# Mutating a nanobody against a hemerythrin-like protein

A lone phenylalanine stood among the glutamines and charged residues of a mostly helical site on the target, a hemerythrin-like domain-containing protein from Lignipirellula cremea. All structures and binding outcomes here were computed, not measured.

Target sequence: MFTSDDSHTWLRHLQIQHRSINDRLLRLENERIPSLEALVGRPPSLLLEDLQELRTELVQHFQQEEEGGCLEEALSRCPSLCEEVRRIEGEHPQLLQDLDQIMDSTQKQWDCEEASRVKEAFQNLAHRIRAHEAAESRILIQGFGTHADTA

Starting nanobody: QVKLEESGGGLVQAGGSLRLSCAASERILKYYPMAWFRQAPGAEREFVAVISITGTNTYYADSVKGRFTISRDNAKVTVYLQMNNLKREDTAVYFCAVPEYIPTNIEGLRPLYWGQGTQVTVSS

Each chain was numbered sequentially, without an antibody scheme. Initially, the binder's CDR1 loop lay against target F62 and its neighbours, CDR2 met target P93, L96 and Q97, and CDR3 reached the stretch from target D100 to K108.

1. Changing K to R at position 30 made binding more likely, by the model. Arginine kept the salt bridge to target E66, while its longer reach added a hydrogen bond to the backbone of target E89 and contact with target P93. This variant became the running best.

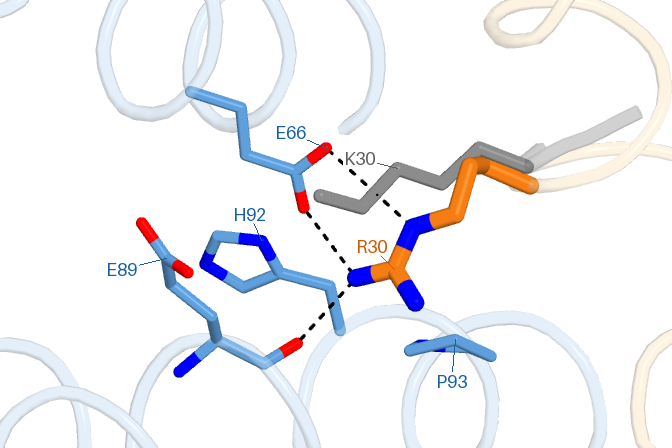
K (gray) to R (orange) at position 30, with target E66, E89, H92 and P93 in blue. In every panel, a dashed line is a polar contact in that particular model; the text follows the consensus of the predictions, so the two can differ.

2. Together, Y to F at position 31, I to V at position 53 and I to S at position 106 were expected to help. Binder F31 lost tyrosine's side-chain hydrogen bonds but still nestled against target V59, F62, Q63, E66 and L96, suggesting that the hydroxyl was dispensable. Binder V53 gave up target L96, position 106 stayed off the interface, and binder E100 gained a hydrogen bond to target Q52. All three mutations were carried forward, their separate effects unknown.

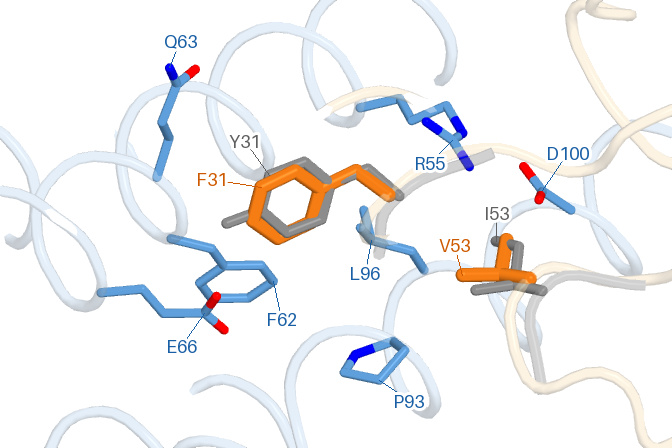
Y to F at position 31 and I to V at position 53, near target F62, E66, P93 and L96.

3. With R to K at position 30 and Y to L at position 101, modelled binding became far less likely. No reliable complex emerged. Binder Y101 had lain against target D100, M103 and D104 and hydrogen-bonded to target Q107. Since the starting design tolerated K30, the lost tyrosine was the likelier cause.

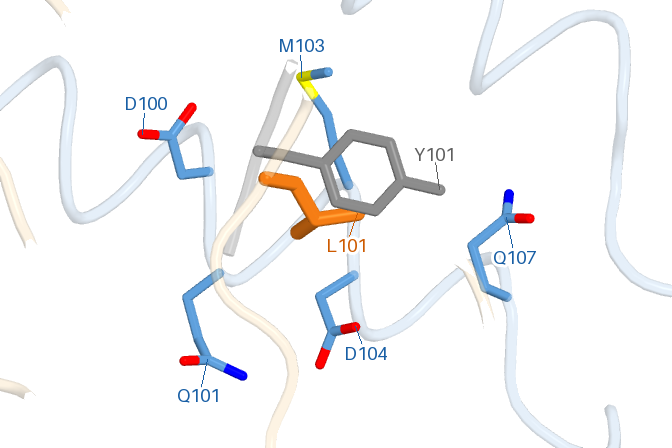
Y to L at position 101, overlaid on the earlier pose beside target D100, M103, D104 and Q107.

4. The mutation Y to R at position 32 was expected to hurt badly. Tyrosine had rested on target R55 and V59, and this variant could not be placed with confidence. Replacing the ring with a positive charge beside a target arginine plausibly traded packing for repulsion.

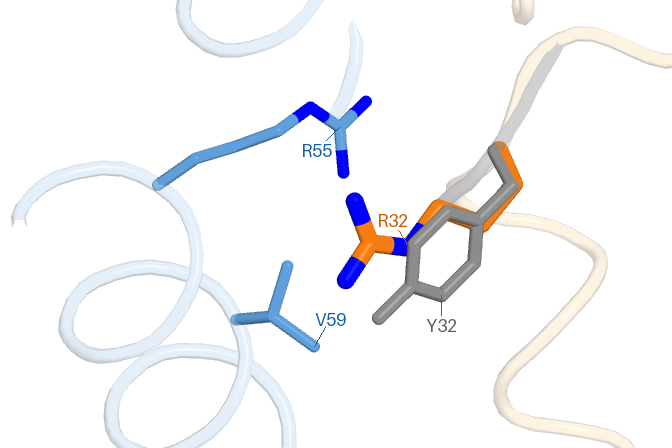
Y to R at position 32, overlaid on the earlier pose beside target R55 and V59.

5. A variant combining F to S at position 31 with T to S at position 104 was much less likely to bind, by the model. Its placement was uncertain. Serine probably could not cover the patch around target F62, although the lost methyl of binder T104, a residue that had touched target D104 and K108, may also have mattered.

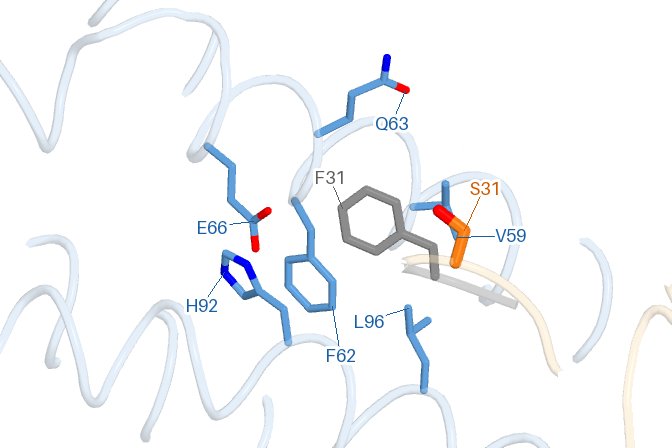
F to S at position 31, overlaid on the earlier pose near target V59, F62 and L96.

6. Pairing F to R at position 31 with Y to N at position 101 was predicted to hurt greatly. No convincing arrangement was found, perhaps because charged or small polar groups could not replace the rings lying on target F62 and M103.

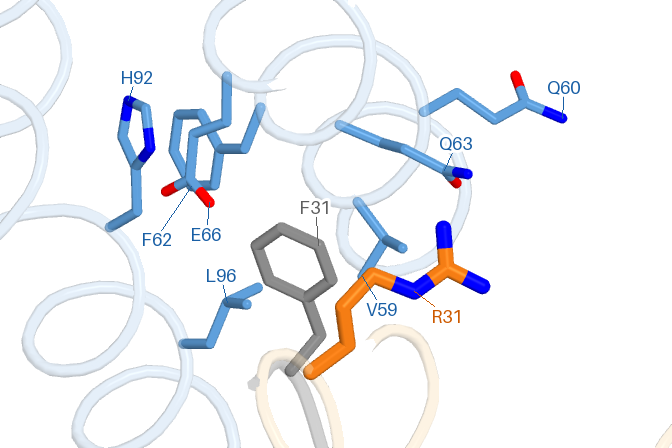
F to R at position 31, overlaid on the earlier pose near target F62, E66 and L96.

7. Mutating Y to G at position 59 left predicted binding about the same. Tyrosine had only grazed target Q101, so its removal apparently cost little, even though binder E100 also lost its packing against target Q52. The running best stayed unchanged.

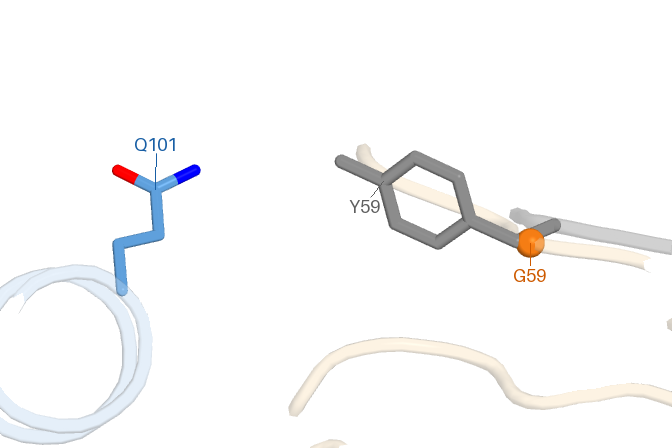
Y to G at position 59, with target Q101.

8. By the model, S to Y at position 52 plus T to L at position 54 made binding far less likely. Both original residues had hydrogen-bonded to target Q97. The bulkier replacements may have crowded that glutamine and broken those bonds, but there was no dependable structure to check.

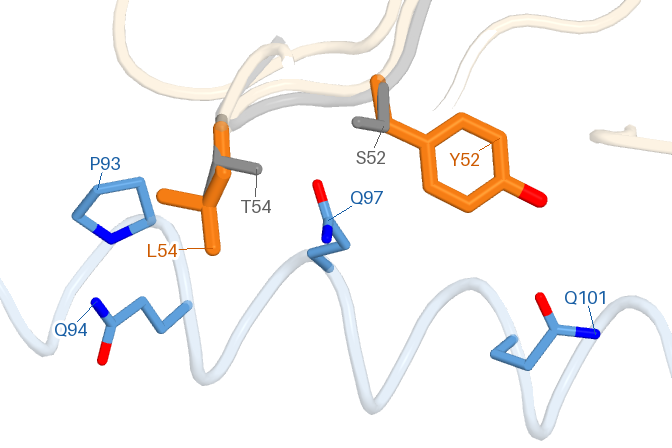
S to Y at position 52 and T to L at position 54, overlaid on the earlier pose near target P93, Q94 and Q97.

9. Introducing T to R at position 56 and P to N at position 103 was expected to hurt severely. Binder T56 had hydrogen-bonded to target Q97, whereas the proline merely brushed target D104 but may have stiffened CDR3. Either loss could explain why the variant found no clear position.

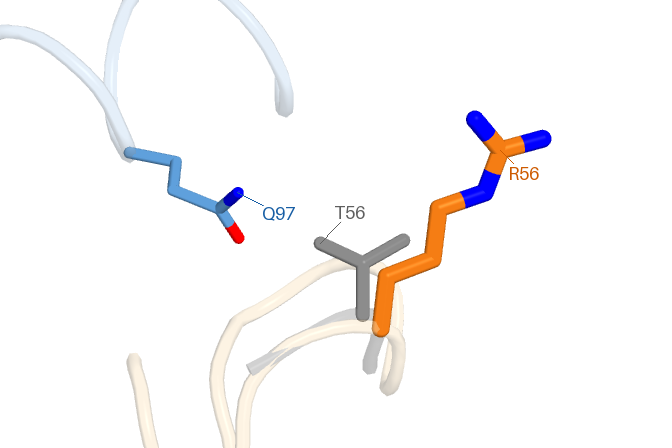
T to R at position 56, overlaid on the earlier pose beside target Q97.

10. On its own, R to W at position 27 sharply lowered the predicted chance of binding. Arginine had lain against target Q63 and hydrogen-bonded to it. A rigid indole presumably could not do likewise, though the new geometry remained unresolved.

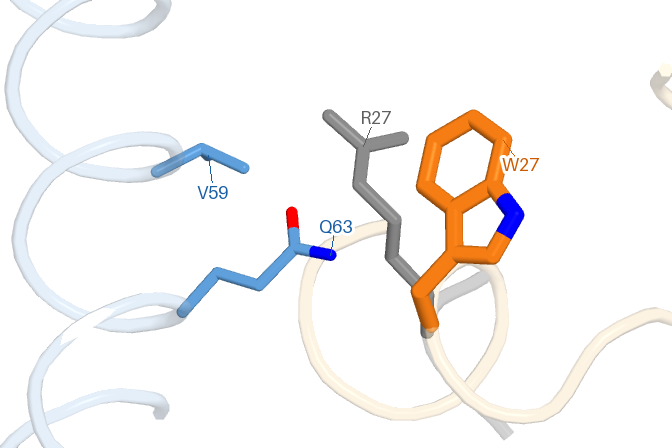
R to W at position 27, overlaid on the earlier pose beside target V59 and Q63.

11. After R to V at position 30 and G to Y at position 55, the nanobody was far less likely to bind, by the model. Neither new residue held on to the target. The salt bridge to target E66 vanished, as did contacts from binder R27 to target Q63 and from binder Y32 to target R55, suggesting a wider shift in CDR1.

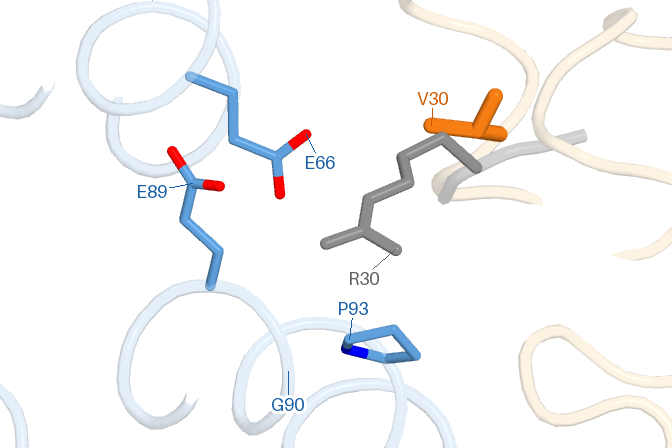
R to V at position 30, with target E66, E89, G90 and P93.

12. The combination of E to A at position 100 and I to L at position 102 was expected to help. Binder position 100 exchanged its contacts with target Q52 for a backbone hydrogen bond to target R55. Leucine settled against target D100, which isoleucine had scarcely reached. CDR3 may have fitted more closely, and both mutations entered the running best.

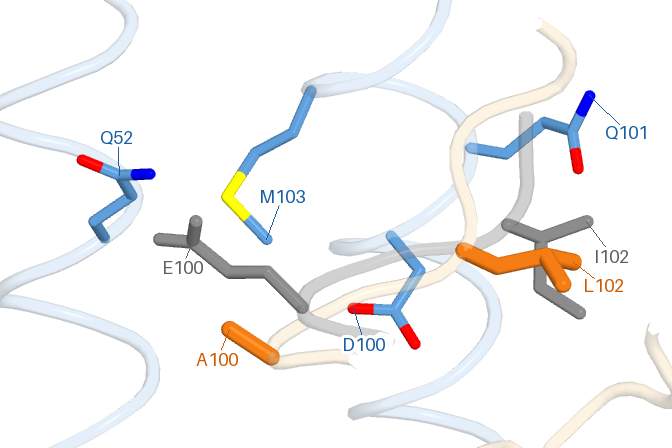
E to A at position 100 and I to L at position 102, with target Q52, D100, Q101 and M103.

13. Combining R to L at position 30, A to W at position 100 and T to Y at position 104 made modelled binding less likely. Tryptophan reached target Q52 and tyrosine target K108, but the side-chain hydrogen bond to target D104 disappeared. Leucine, like valine, kept none of arginine's contacts, and binder R27 again released target Q63. Added packing apparently did not repay the polar losses.

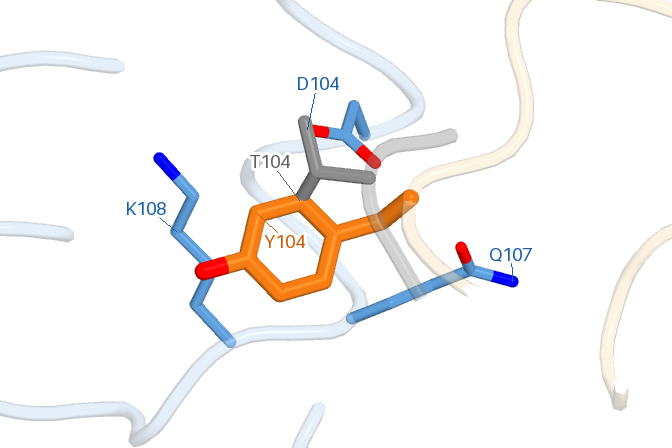
T to Y at position 104, with target D104, Q107 and K108.

14. Taken together, T to Q at position 54, L to K at position 102 and N to Y at position 105 were expected to hurt greatly. Glutamine preserved threonine's packing but not its side-chain hydrogen bond to target Q97. Lysine lost touch with target D100 despite their opposite charges, and tyrosine found no lasting partner. The blame could not be apportioned.

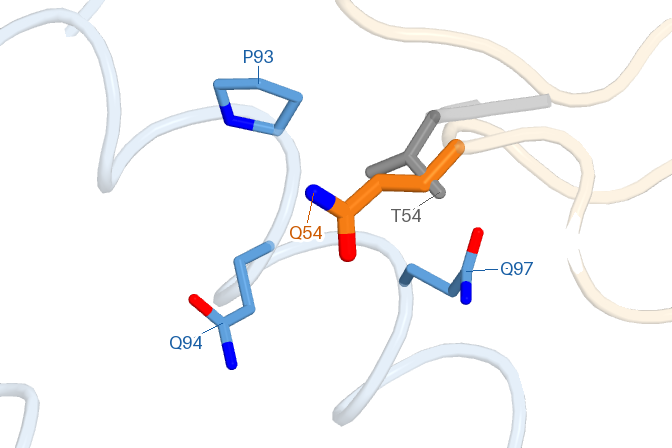
T to Q at position 54, with target P93, Q94 and Q97.

15. A variant carrying N to I at position 57 was more likely to bind, by the model. Isoleucine pressed against target Q97 and Q101, which asparagine had only skimmed, probably because the methylene groups of glutamine offer a nonpolar surface. This became the running best despite losing the backbone hydrogen bond from binder A100 to target R55.

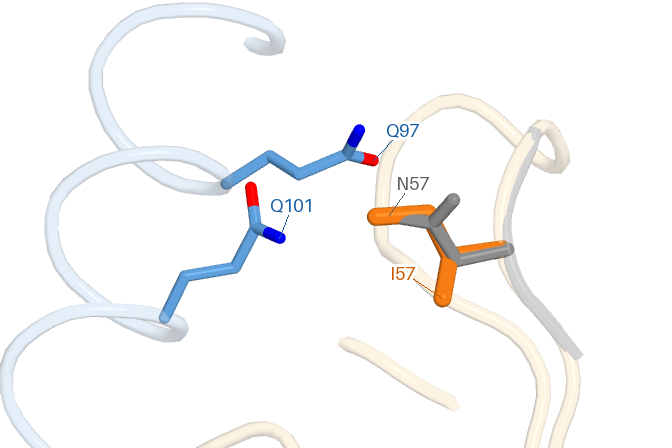
N to I at position 57, with target Q97 and Q101.

16. The mutations V to T at position 53, I to S at position 57 and L to N at position 102 brought a large predicted setback. Threonine stayed on target P93 and added a backbone hydrogen bond to target Q97. However, serine left target Q97 and Q101, and asparagine hardly met target D100, so lost nonpolar packing was a plausible cause.

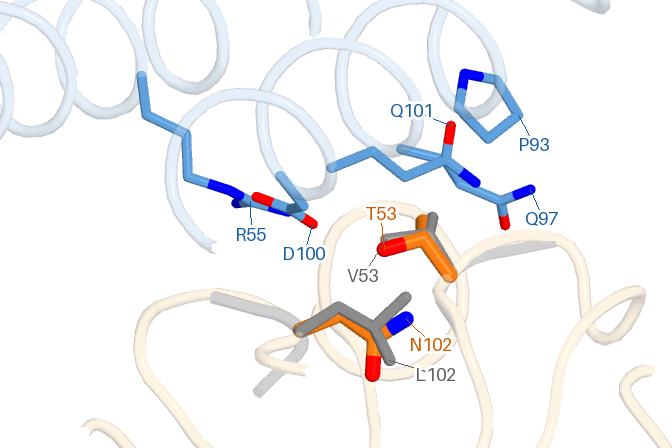
V to T at position 53 and L to N at position 102, near target P93, Q97 and D100.

17. Changing F to G at position 31 along with T to S at position 104 was expected to hurt. Hydrogen bonds to target R55 and D104 survived, but both positions lost their packing, and binder R30 left target E89 and P93. Those bonds apparently could not compensate. The contacts did not explain why glycine cost less than serine had at position 31 in an earlier background.

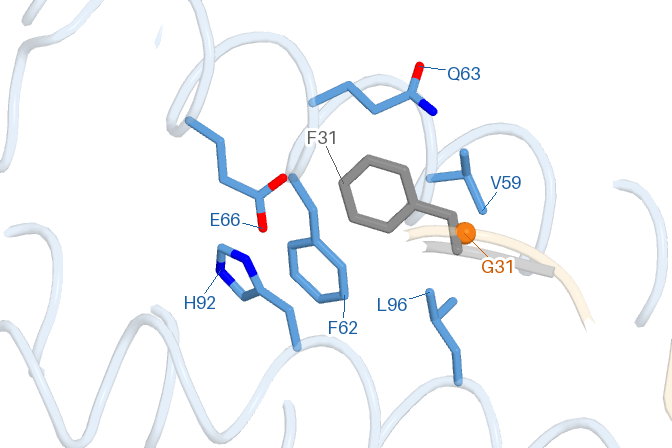
F to G at position 31, near target V59, F62, Q63 and L96.

Variant 15 was the overall best, far more likely to bind than the starting nanobody, by the model. Its new residues were R30, F31, V53, I57, A100, L102 and S106.

Final nanobody: QVKLEESGGGLVQAGGSLRLSCAASERILRFYPMAWFRQAPGAEREFVAVISVTGTITYYADSVKGRFTISRDNAKVTVYLQMNNLKREDTAVYFCAVPAYLPTNSEGLRPLYWGQGTQVTVSS

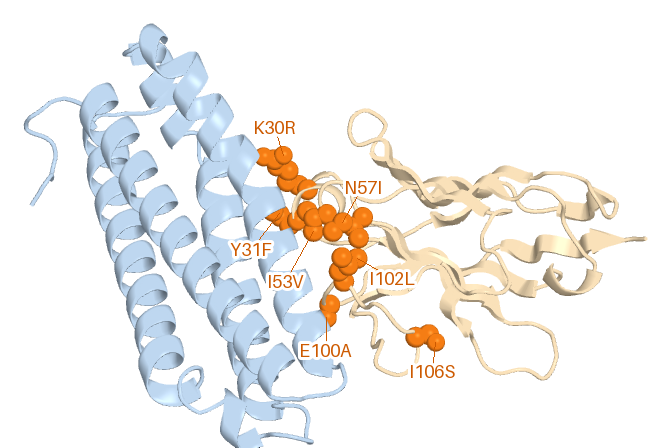
The final complex, with the target pale blue, the binder pale orange and side chains that differ from the start as orange spheres.

In CDR1, the predictions favored an aromatic ring at binder position 31 over target V59, F62 and L96, tyrosine at 32 against target R55, and arginines at 27 and 30 reaching target Q63 and E66. In CDR2, they favored small hydroxyl-bearing residues at 52, 54 and 56 around target Q97, with isoleucine alongside at 57. In CDR3, the preferred design had tyrosine at 101 on target M103, leucine at 102 on target D100 and threonine at 104 hydrogen-bonded to target D104. Several of these preferences rested on combined mutations. The changes to avoid were removing the rings at 31, 32 or 101, replacing either arginine with a hydrophobic residue, enlarging the small residues around target Q97, and making positions 57 and 102 polar.